# Antibody Fv mutations against an 8-oxo-dGTP diphosphatase

This site posed a mixed chemical problem. Loops rich in acidic and polar side chains lay beside exposed leucine, methionine and proline, so an antibody had to satisfy hydrogen-bonding groups while covering nonpolar surface. The target was the 8-oxo-dGTP diphosphatase from Proteinivoraceae, or possibly one domain of it.

Target sequence: MIEVCAAIIIHEGRILIAQRPEGDSLENMWEFPGGKIEEGETPEQSLRREILEELGIEIIVGDFFSENIHKYPDKEIRLRSYLCSVVDGQPTNEFHQKIIWVPVAGLAEYLFAPADIPFIRKLETFAIDVD

Starting Fv: VH: QVQLQQSGAELVKPGASVKLSCKASGYSFTFLDSYWVKQRPGQGLEWIGEIDPETGDTNFNEKFKSKATLTVDKSSSTAYMQLSSLTSEDSAVYYCTRGAPFQYWGQGTLVTVSA VL: DIQMTQSPASLSVSVGETVTITCRASENIDYLLAWYQQKQGKSPQLLVYAVTNLYDGVPSRFSGSGSGTQYSLKINSLQSEDFGSYYCQHSSSHTTTFGGGTKLEIK

A model of the two together, with the target as the first chain:
């Protein structure tokens, strides 16, 4: 079981989504940015580290949003997502092919990695509050 | 509602060129590559190439590198493919699509090369 | 370049039967495999992506499987609207390759 976390970063009514990089196992598909939880990290610590590395911004990790245990052909992952907000600055793309801010209604226009799909469905049926 | 609207059928003579268009709507055109696919009558699908609408960078199936030229017009959200030095082997339906895996496809443009 | 070898090239089957279409990649393609359906006179439509994930609106009688170099699309309890052609596809940032296709004829 691989432990992974994802940041659902909300800013001005839009959600940040990212296209997985070239050479990655699910390249070209879209995801909420995040990564593998390292030994000794909490999910919050992991997300702050990953988002700083990938997007060059600092985030506040808020409420747990949802969890998906997804079975790929050769591995099983536990993906935990958190609602996040931006502390300051604009994201820079240090890792992904592309990054984009989209309203919830726009999420359906992108093909997400399978593990992320349940979060998309929940967002579409659930009002998002952001401080 | 993503839509890829392709230009109409073409009847052309051997040795000519043709320029096909694919107008995109319902998504941020510059954030997904445009792809072109060939299908001869009664045959399978062949990838021709792709273009990044933001940078103009292209990537081609080697078979089509000297046959096809891909361009975009960002202001009209339109991708173009020009086919040159047409032969009967170029008679096919040509599809545009976006992003891989291909979630949305244009309706196809029939090109008929006839003497 | 990665080659995708799809089999069989054609099938003639009855409604209610179960069909399996296979696709072999010339090298490991990880999860970058999709399946498309093309009905006569229409554009292709995405059925399955990332090997096993059904695209939205695709009936549950369709399923994808496989890993490494060997992949399959299965259609349980075939319906009359399932006839047409089926294609596997590998796509990466450098290349996109379709299988040769399988024509499914309903008898």
């Amino acid at each position: 079981m691989i432990e992974v976390c994802a940041a659902i970063i909300i800013h001005e009514g839009r959600i940040l989504i990212a296209q997985r990089p070239e050479g990655d196992s699910l390249e070209n598909m879209w995801e909420f940015p995040g990564g593998k939880i390292e030994e000794g990290e909490t999910p919050e610590q992991s997300l702050r580290r990953e988002i700083l590395e990938e997007l060059g911004i600092e985030i506040i990790v808020g409420d747990f949003f949802s969890e998906n245990i997804h079975k790929y052909p050769d591995k099983e992952i536990r993906l935990r997502s958190y609602l996040c907000s931006v502390v300051d600055g604009q994201p820079t793309n240090e890792f992904h092919q592309k990054i984009i801010w989209v309203p919830v209604a726009g999420l359906a226009e992108y093909l997400f990695a399978p593990a992320d799909i349940p979060f998309i469905r929940k967002l579409e049926t659930f009002a998002i509050d952001v401080d | 509602q993503v839509q890829l609207q392709q230009s109409g059928a073409e009847l052309v003579k051997p040795g000519a060129s043709v320029k096909l268009s694919c107008k995109a709507s319902g998504y941020s055109f510059t954030f997904l590559d445009s792809y072109w696919v060939k299908q001869r009558p009664g045959q399978g699908l062949e990838w021709i190439g792709e273009i990044d609408p933001e940078t103009g960078d292209t990537n081609f199936n080697e078979k089509f590198k000297s046959k096809a030229t891909l361009t975009v017009d960002k202001s009209s959200s339109t991708a173009y493919m020009q086919l040159s030095s047409l032969t009967s082997e170029d008679s096919a339906v040509y599809y545009c699509t976006r992003g891989a895996p291909f979630q949305y496809w244009g309706q196809g443009t029939l090109v008929t090369v006839s003497a | 370049d990665i080659q995708m070898t799809q089999s069989p090239a054609s099938l003639s089957v009855s409604v209610g039967e179960t069909v399996t279409i296979t696709c072999r990649a010339s090298e490991n393609i990880d999860y970058l495999l999709a399946w498309y359906q093309q009905k006569q006179g229409k554009s292709p439509q995405l059925l399955v992506y990332a090997v096993t994930n059904l695209y939205d609106g695709v009936p549950s009688r369709f399923s994808g499987s496989g890993s490494g170099t060997q992949y399959s699309l299965k259609i349980n309890s075939l319906q009359s609207e399932d006839f047409g052609s089926y294609y596997c596809q590998h796509s990466s940032s450098h290349t996109t390759t379709f299988g040769g296709g399988t024509k499914l004829e309903i008898k």

All structures and binding effects came from computation, not measurement. Residues were numbered sequentially along each chain; antibody residues carry a VH or VL label, and the others belong to the target. Each mutant was compared with the parent sequence, the best design up to that point, and only improvements were carried forward.

## VL Y31F

When VL Y31F was applied, contact with the target was predicted to weaken sharply. In CDR-L1, VL Y31 had rested against S25, L26, Y72 and P73 and hydrogen-bonded to D74. The mutant could not be placed reliably on the target. Phenylalanine lacks only the hydroxyl, which suggested that the bond to D74 mattered.

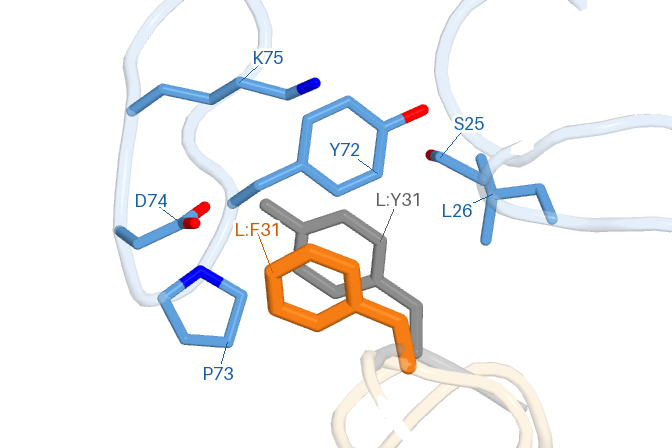
VL Y31F near S25, L26, Y72, P73 and D74, with the old side chain gray, the new one orange and target residues blue. These views use one predicted model apiece and draw its polar contacts as dashes; the description keeps to bonds found in a majority of the models.

## VL Y49M

The VL Y49M mutant was predicted to bind about as well as the parent sequence, which was retained. The framework tyrosine had covered M29 and L111 and hydrogen-bonded to the F112 backbone, whereas methionine kept only L111. A new bond from VL S93 to N28 may have offset the loss.

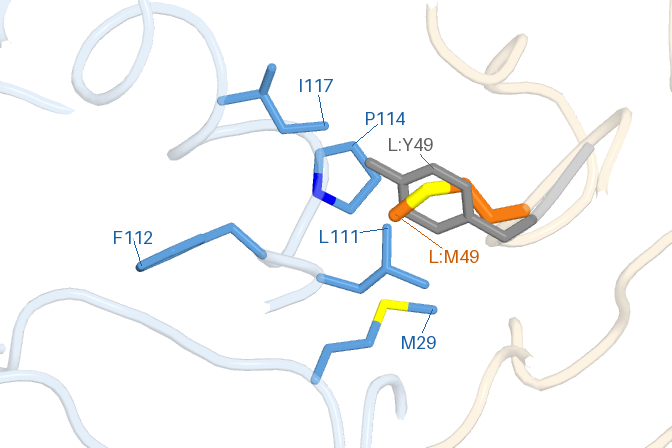
VL Y49M near M29, L111 and F112.

## VH S28A and VL Y31R

Predicted binding with VH S28A and VL Y31R fell steeply, and the pose became uncertain. VH S28 had only grazed I100, so loss of the well-connected VL Y31 was the likelier cause, although the mutations were not separated. Arginine can pair with aspartate, but its flexible chain may have been a poor substitute for the ring.

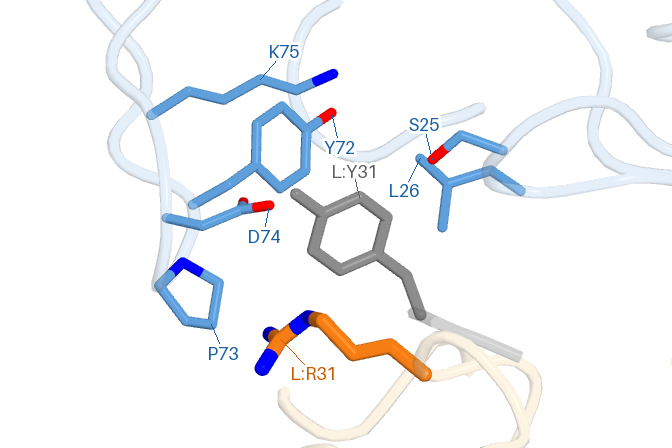
VL Y31R near S25, L26, Y72, P73 and D74.

## VL A50I

With VL A50I applied, the modelled interaction weakened. The CDR-L2 alanine had fitted against M29 and P114, but the mutant gave no dependable pose. A β-branched side chain was perhaps too bulky for this space.

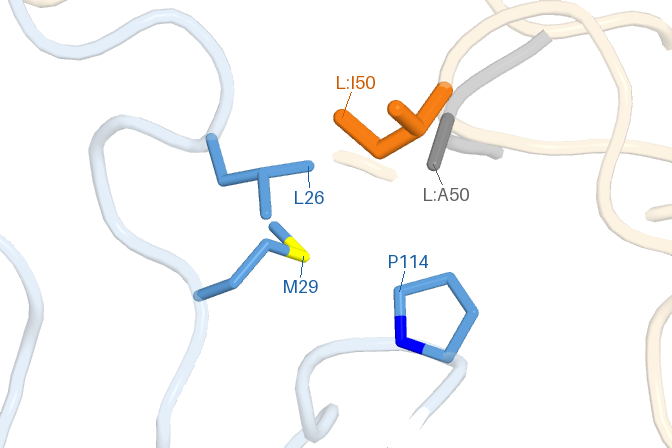
VL A50I near L26, M29 and P114.

## VH F31H and VH Q103D

The mutant carrying VH F31H and VH Q103D was predicted to bind far better and became the parent sequence. In CDR-H1, histidine preserved the phenylalanine's contact with I100 and also met Y110, hydrogen-bonding to it as phenylalanine could not. In CDR-H3, aspartate stayed against L111 but lost the glutamine's bond to the A108 backbone. The new histidine bond offered a plausible explanation, though this pair alone could not assign credit.

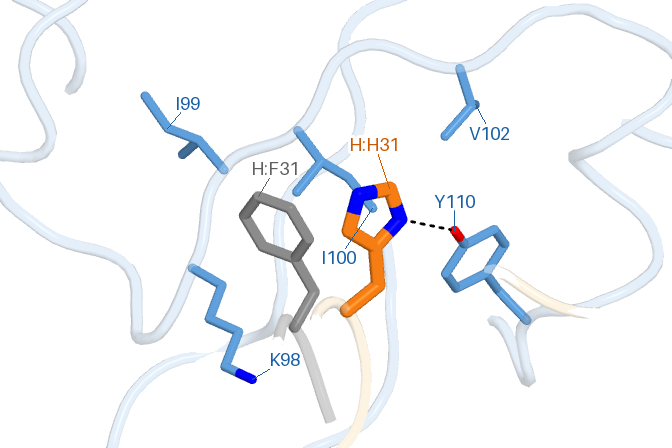
VH F31H near K98, I100 and Y110.

## VH A100P

Computed binding with VH A100P went down. Proline sat more closely against N28 than the CDR-H3 alanine had, but VL H94 lost its hydrogen bond and contact with E22. The rigid ring may have altered how the neighbouring loops met the target.

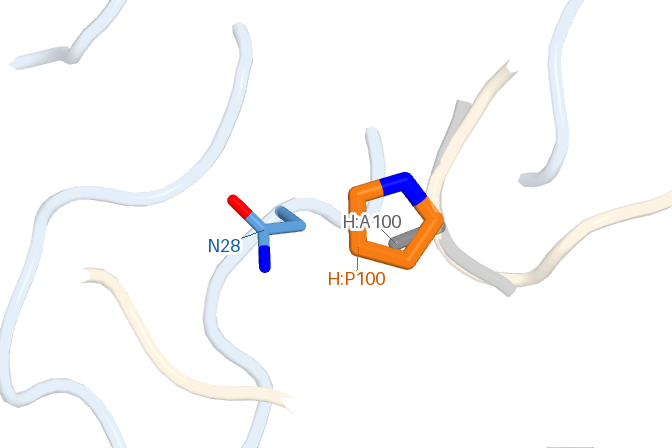
VH A100P near N28.

## VH A100N and VL S93N

When VH A100N and VL S93N were applied, contact with the target was predicted to strengthen, and both were carried forward. VH N100 hydrogen-bonded through its backbone to N28, which alanine had only brushed. In CDR-L3, VL N93 exchanged the serine's side-chain bonds to E27 and Q97 for bonds to E22 and N28, keeping the backbone bond to E27.

VL S92 also gained a bond to E27, while VH E50 came close to the like-charged E22. Amides both donate and accept hydrogen bonds, which probably suited this polar patch, but neither mutation was tested alone.

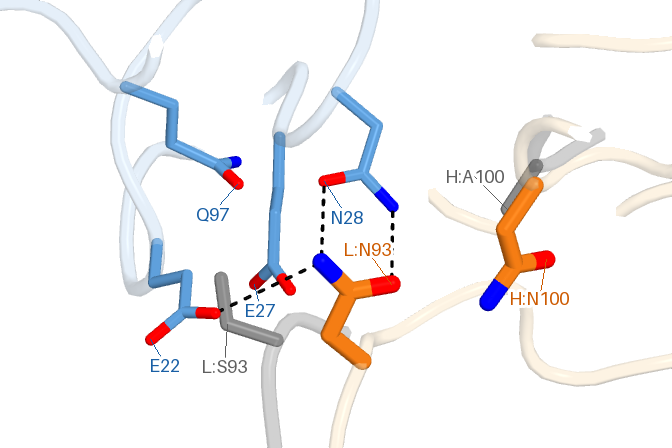
VL S93N and VH A100N near E22, E27, N28 and Q97.

## VL Y49M in the updated parent sequence

This time the VL Y49M mutant was predicted to bind far worse. Methionine reached both M29 and L111 but again lacked the bond to F112, and a backbone bond between VL Y31 and S25 disappeared. The contacts did not fully explain the contrast with the earlier result; the value of the tyrosine apparently depended on the surrounding sequence.

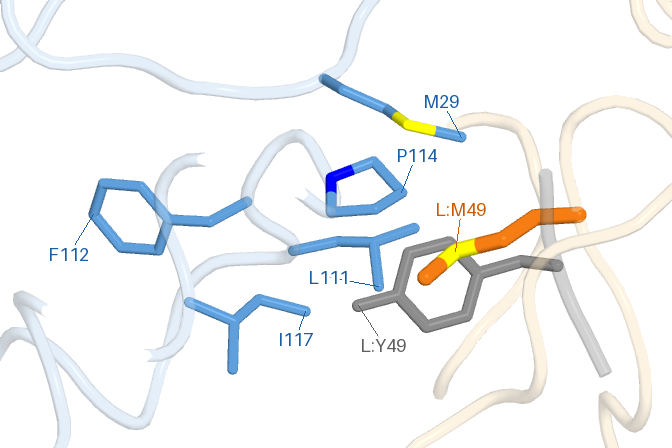
VL Y49M near M29, L111 and F112.

## VH S28R and VH D52F

Predicted binding with VH S28R and VH D52F dropped sharply. Like the serine, VH R28 made only glancing contact, with E109 and now Y110. In CDR-H2, phenylalanine lay against K98 in place of the aspartate's salt bridge, and the backbone bonds from VH T30 to K98 and VH N100 to N28 were lost. Removing a charge partner of the lysine was the likelier cause, though it was not isolated.

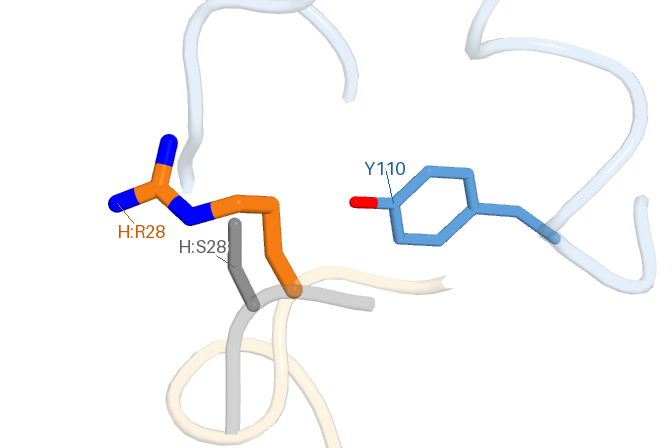
VH S28R near Y110.

## VL H94K

When VL H94K was applied, the modelled interaction persisted essentially unchanged, and the parent sequence stood. The CDR-L3 histidine had hydrogen-bonded to E22, whereas lysine hardly reached it. An opposite charge brought no evident benefit, and the histidine's bond appeared dispensable here.

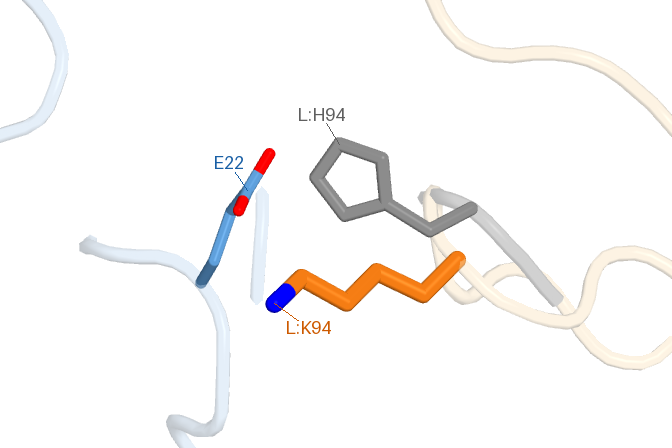
VL H94K near E22.

## VL L32G

The VL L32G mutant was predicted to bind worse. The CDR-L1 leucine had lain across S25, L26 and E27, while glycine only skimmed S25. Bonds from VL S92 to E27 and VL N93 to E22 also vanished, suggesting that leucine helped hold this polar network in register.

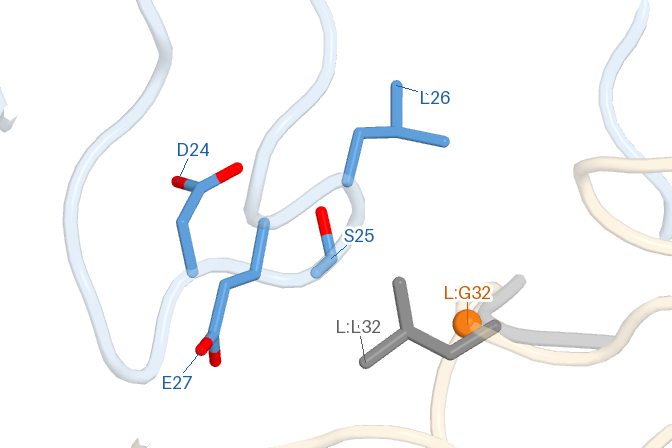
VL L32G near S25, L26 and E27.

## VH T30G and VL L32F

Computed binding with VH T30G and VL L32F fell markedly. VH G30 kept the threonine's backbone bond to K98. VL F32 touched D24, S25 and E27 but no longer L26, and the adjacent VL Y31 lost its backbone bond to S25. The ring may have fitted less well than leucine, although added flexibility from the glycine could also have contributed.

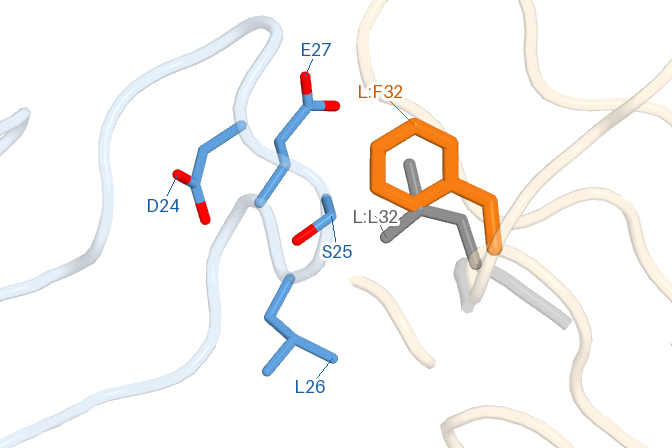
VL L32F near D24, S25, L26 and E27.

## VH H31F

When the reversion VH H31F was applied, contact with the target was predicted to weaken. Phenylalanine still met I100 but lost the hydrogen bond to Y110, and VH D103 slipped away from L111. This single mutation supported a role for histidine in the earlier gain, without establishing one for VH Q103D.

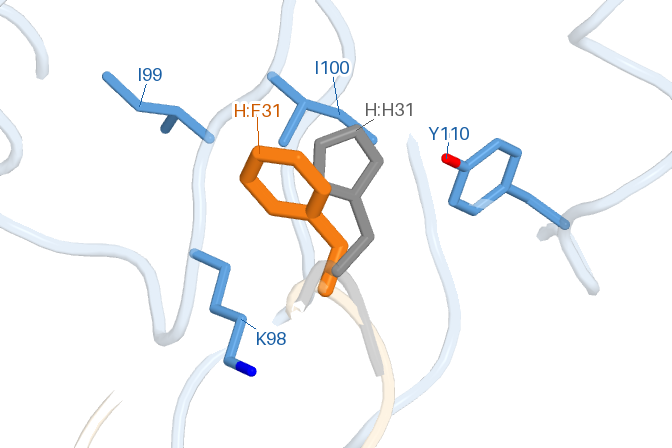
VH H31F near I100 and Y110.

## VL N53V

The VL N53V mutant was predicted to bind better and became the parent sequence. The CDR-L2 asparagine had touched P114, and valine extended that contact to I117. A small hydrophobic side chain probably suited these nonpolar helix residues better than an amide, even though VL Y31 lost some packing against D74 and K75.

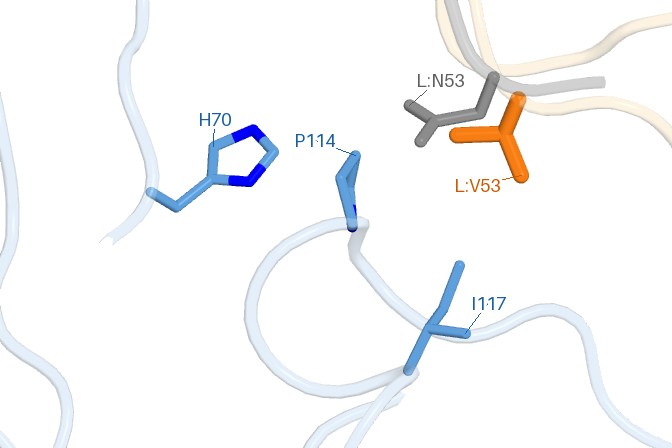
VL N53V near P114 and I117.

## VH F102S

Predicted binding with VH F102S went up, and the mutation was kept. Neither side chain at this CDR-H3 position touched the target consistently, so the contacts did not explain the gain.

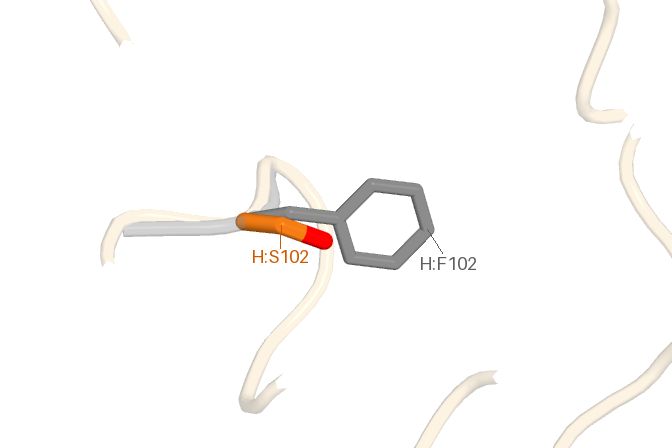
VH F102S, with no target residue close enough to be drawn.

## The final design

The best design combined VH F31H, A100N, F102S and Q103D with VL N53V and S93N. It was predicted to bind far better than the starting Fv, and its interface was modelled with confidence.

Final Fv: VH: QVQLQQSGAELVKPGASVKLSCKASGYSFTHLDSYWVKQRPGQGLEWIGEIDPETGDTNFNEKFKSKATLTVDKSSSTAYMQLSSLTSEDSAVYYCTRGNPSDYWGQGTLVTVSA VL: DIQMTQSPASLSVSVGETVTITCRASENIDYLLAWYQQKQGKSPQLLVYAVTVLYDGVPSRFSGSGSGTQYSLKINSLQSEDFGSYYCQHSSNHTTTFGGGTKLEIK

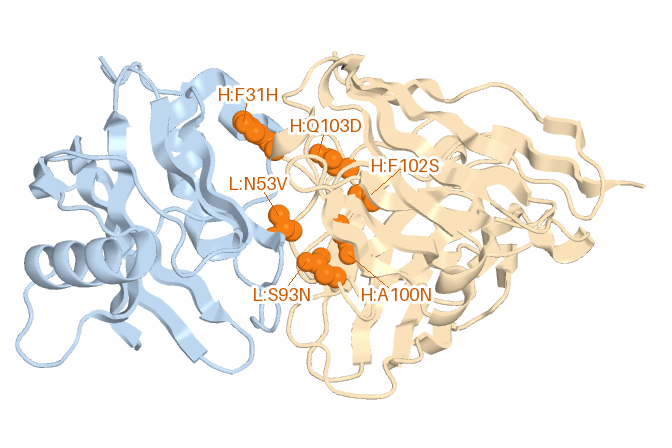
The final complex, with the target pale blue, the Fv pale orange and side chains that differ from the start as orange spheres.

## What the predictions favored

In CDR-L1, the predictions favored tyrosine at VL 31, offering a ring to L26, Y72 and P73 and a hydroxyl to D74, with leucine at VL 32 along S25 to E27. The nonpolar patch of M29, L111, P114 and I117 was best served by a small alanine at VL 50, valine at VL 53 and tyrosine at VL 49, which also bonded to the F112 backbone.

The polar regions favored specific partners: histidine at VH 31 for Y110, aspartate at VH 52 for K98, and the pair of asparagines at VH 100 and VL 93 for the loop around E22, E27 and N28. VH R98, never varied, paired with E109. Serine was preferred to phenylalanine at VH 102 for reasons that remained unclear.

The predictions argued against phenylalanine at position 31 of either chain, isoleucine at VL 50, proline at VH 100 and glycine at VL 32. Arginine at VL 31 and phenylalanine at VL 32 or VH 52 were also suspect, though each appeared only in a double mutant. Methionine at VL 49 was neutral in one parent sequence and very costly in another, so its tolerance could not be assumed across backgrounds.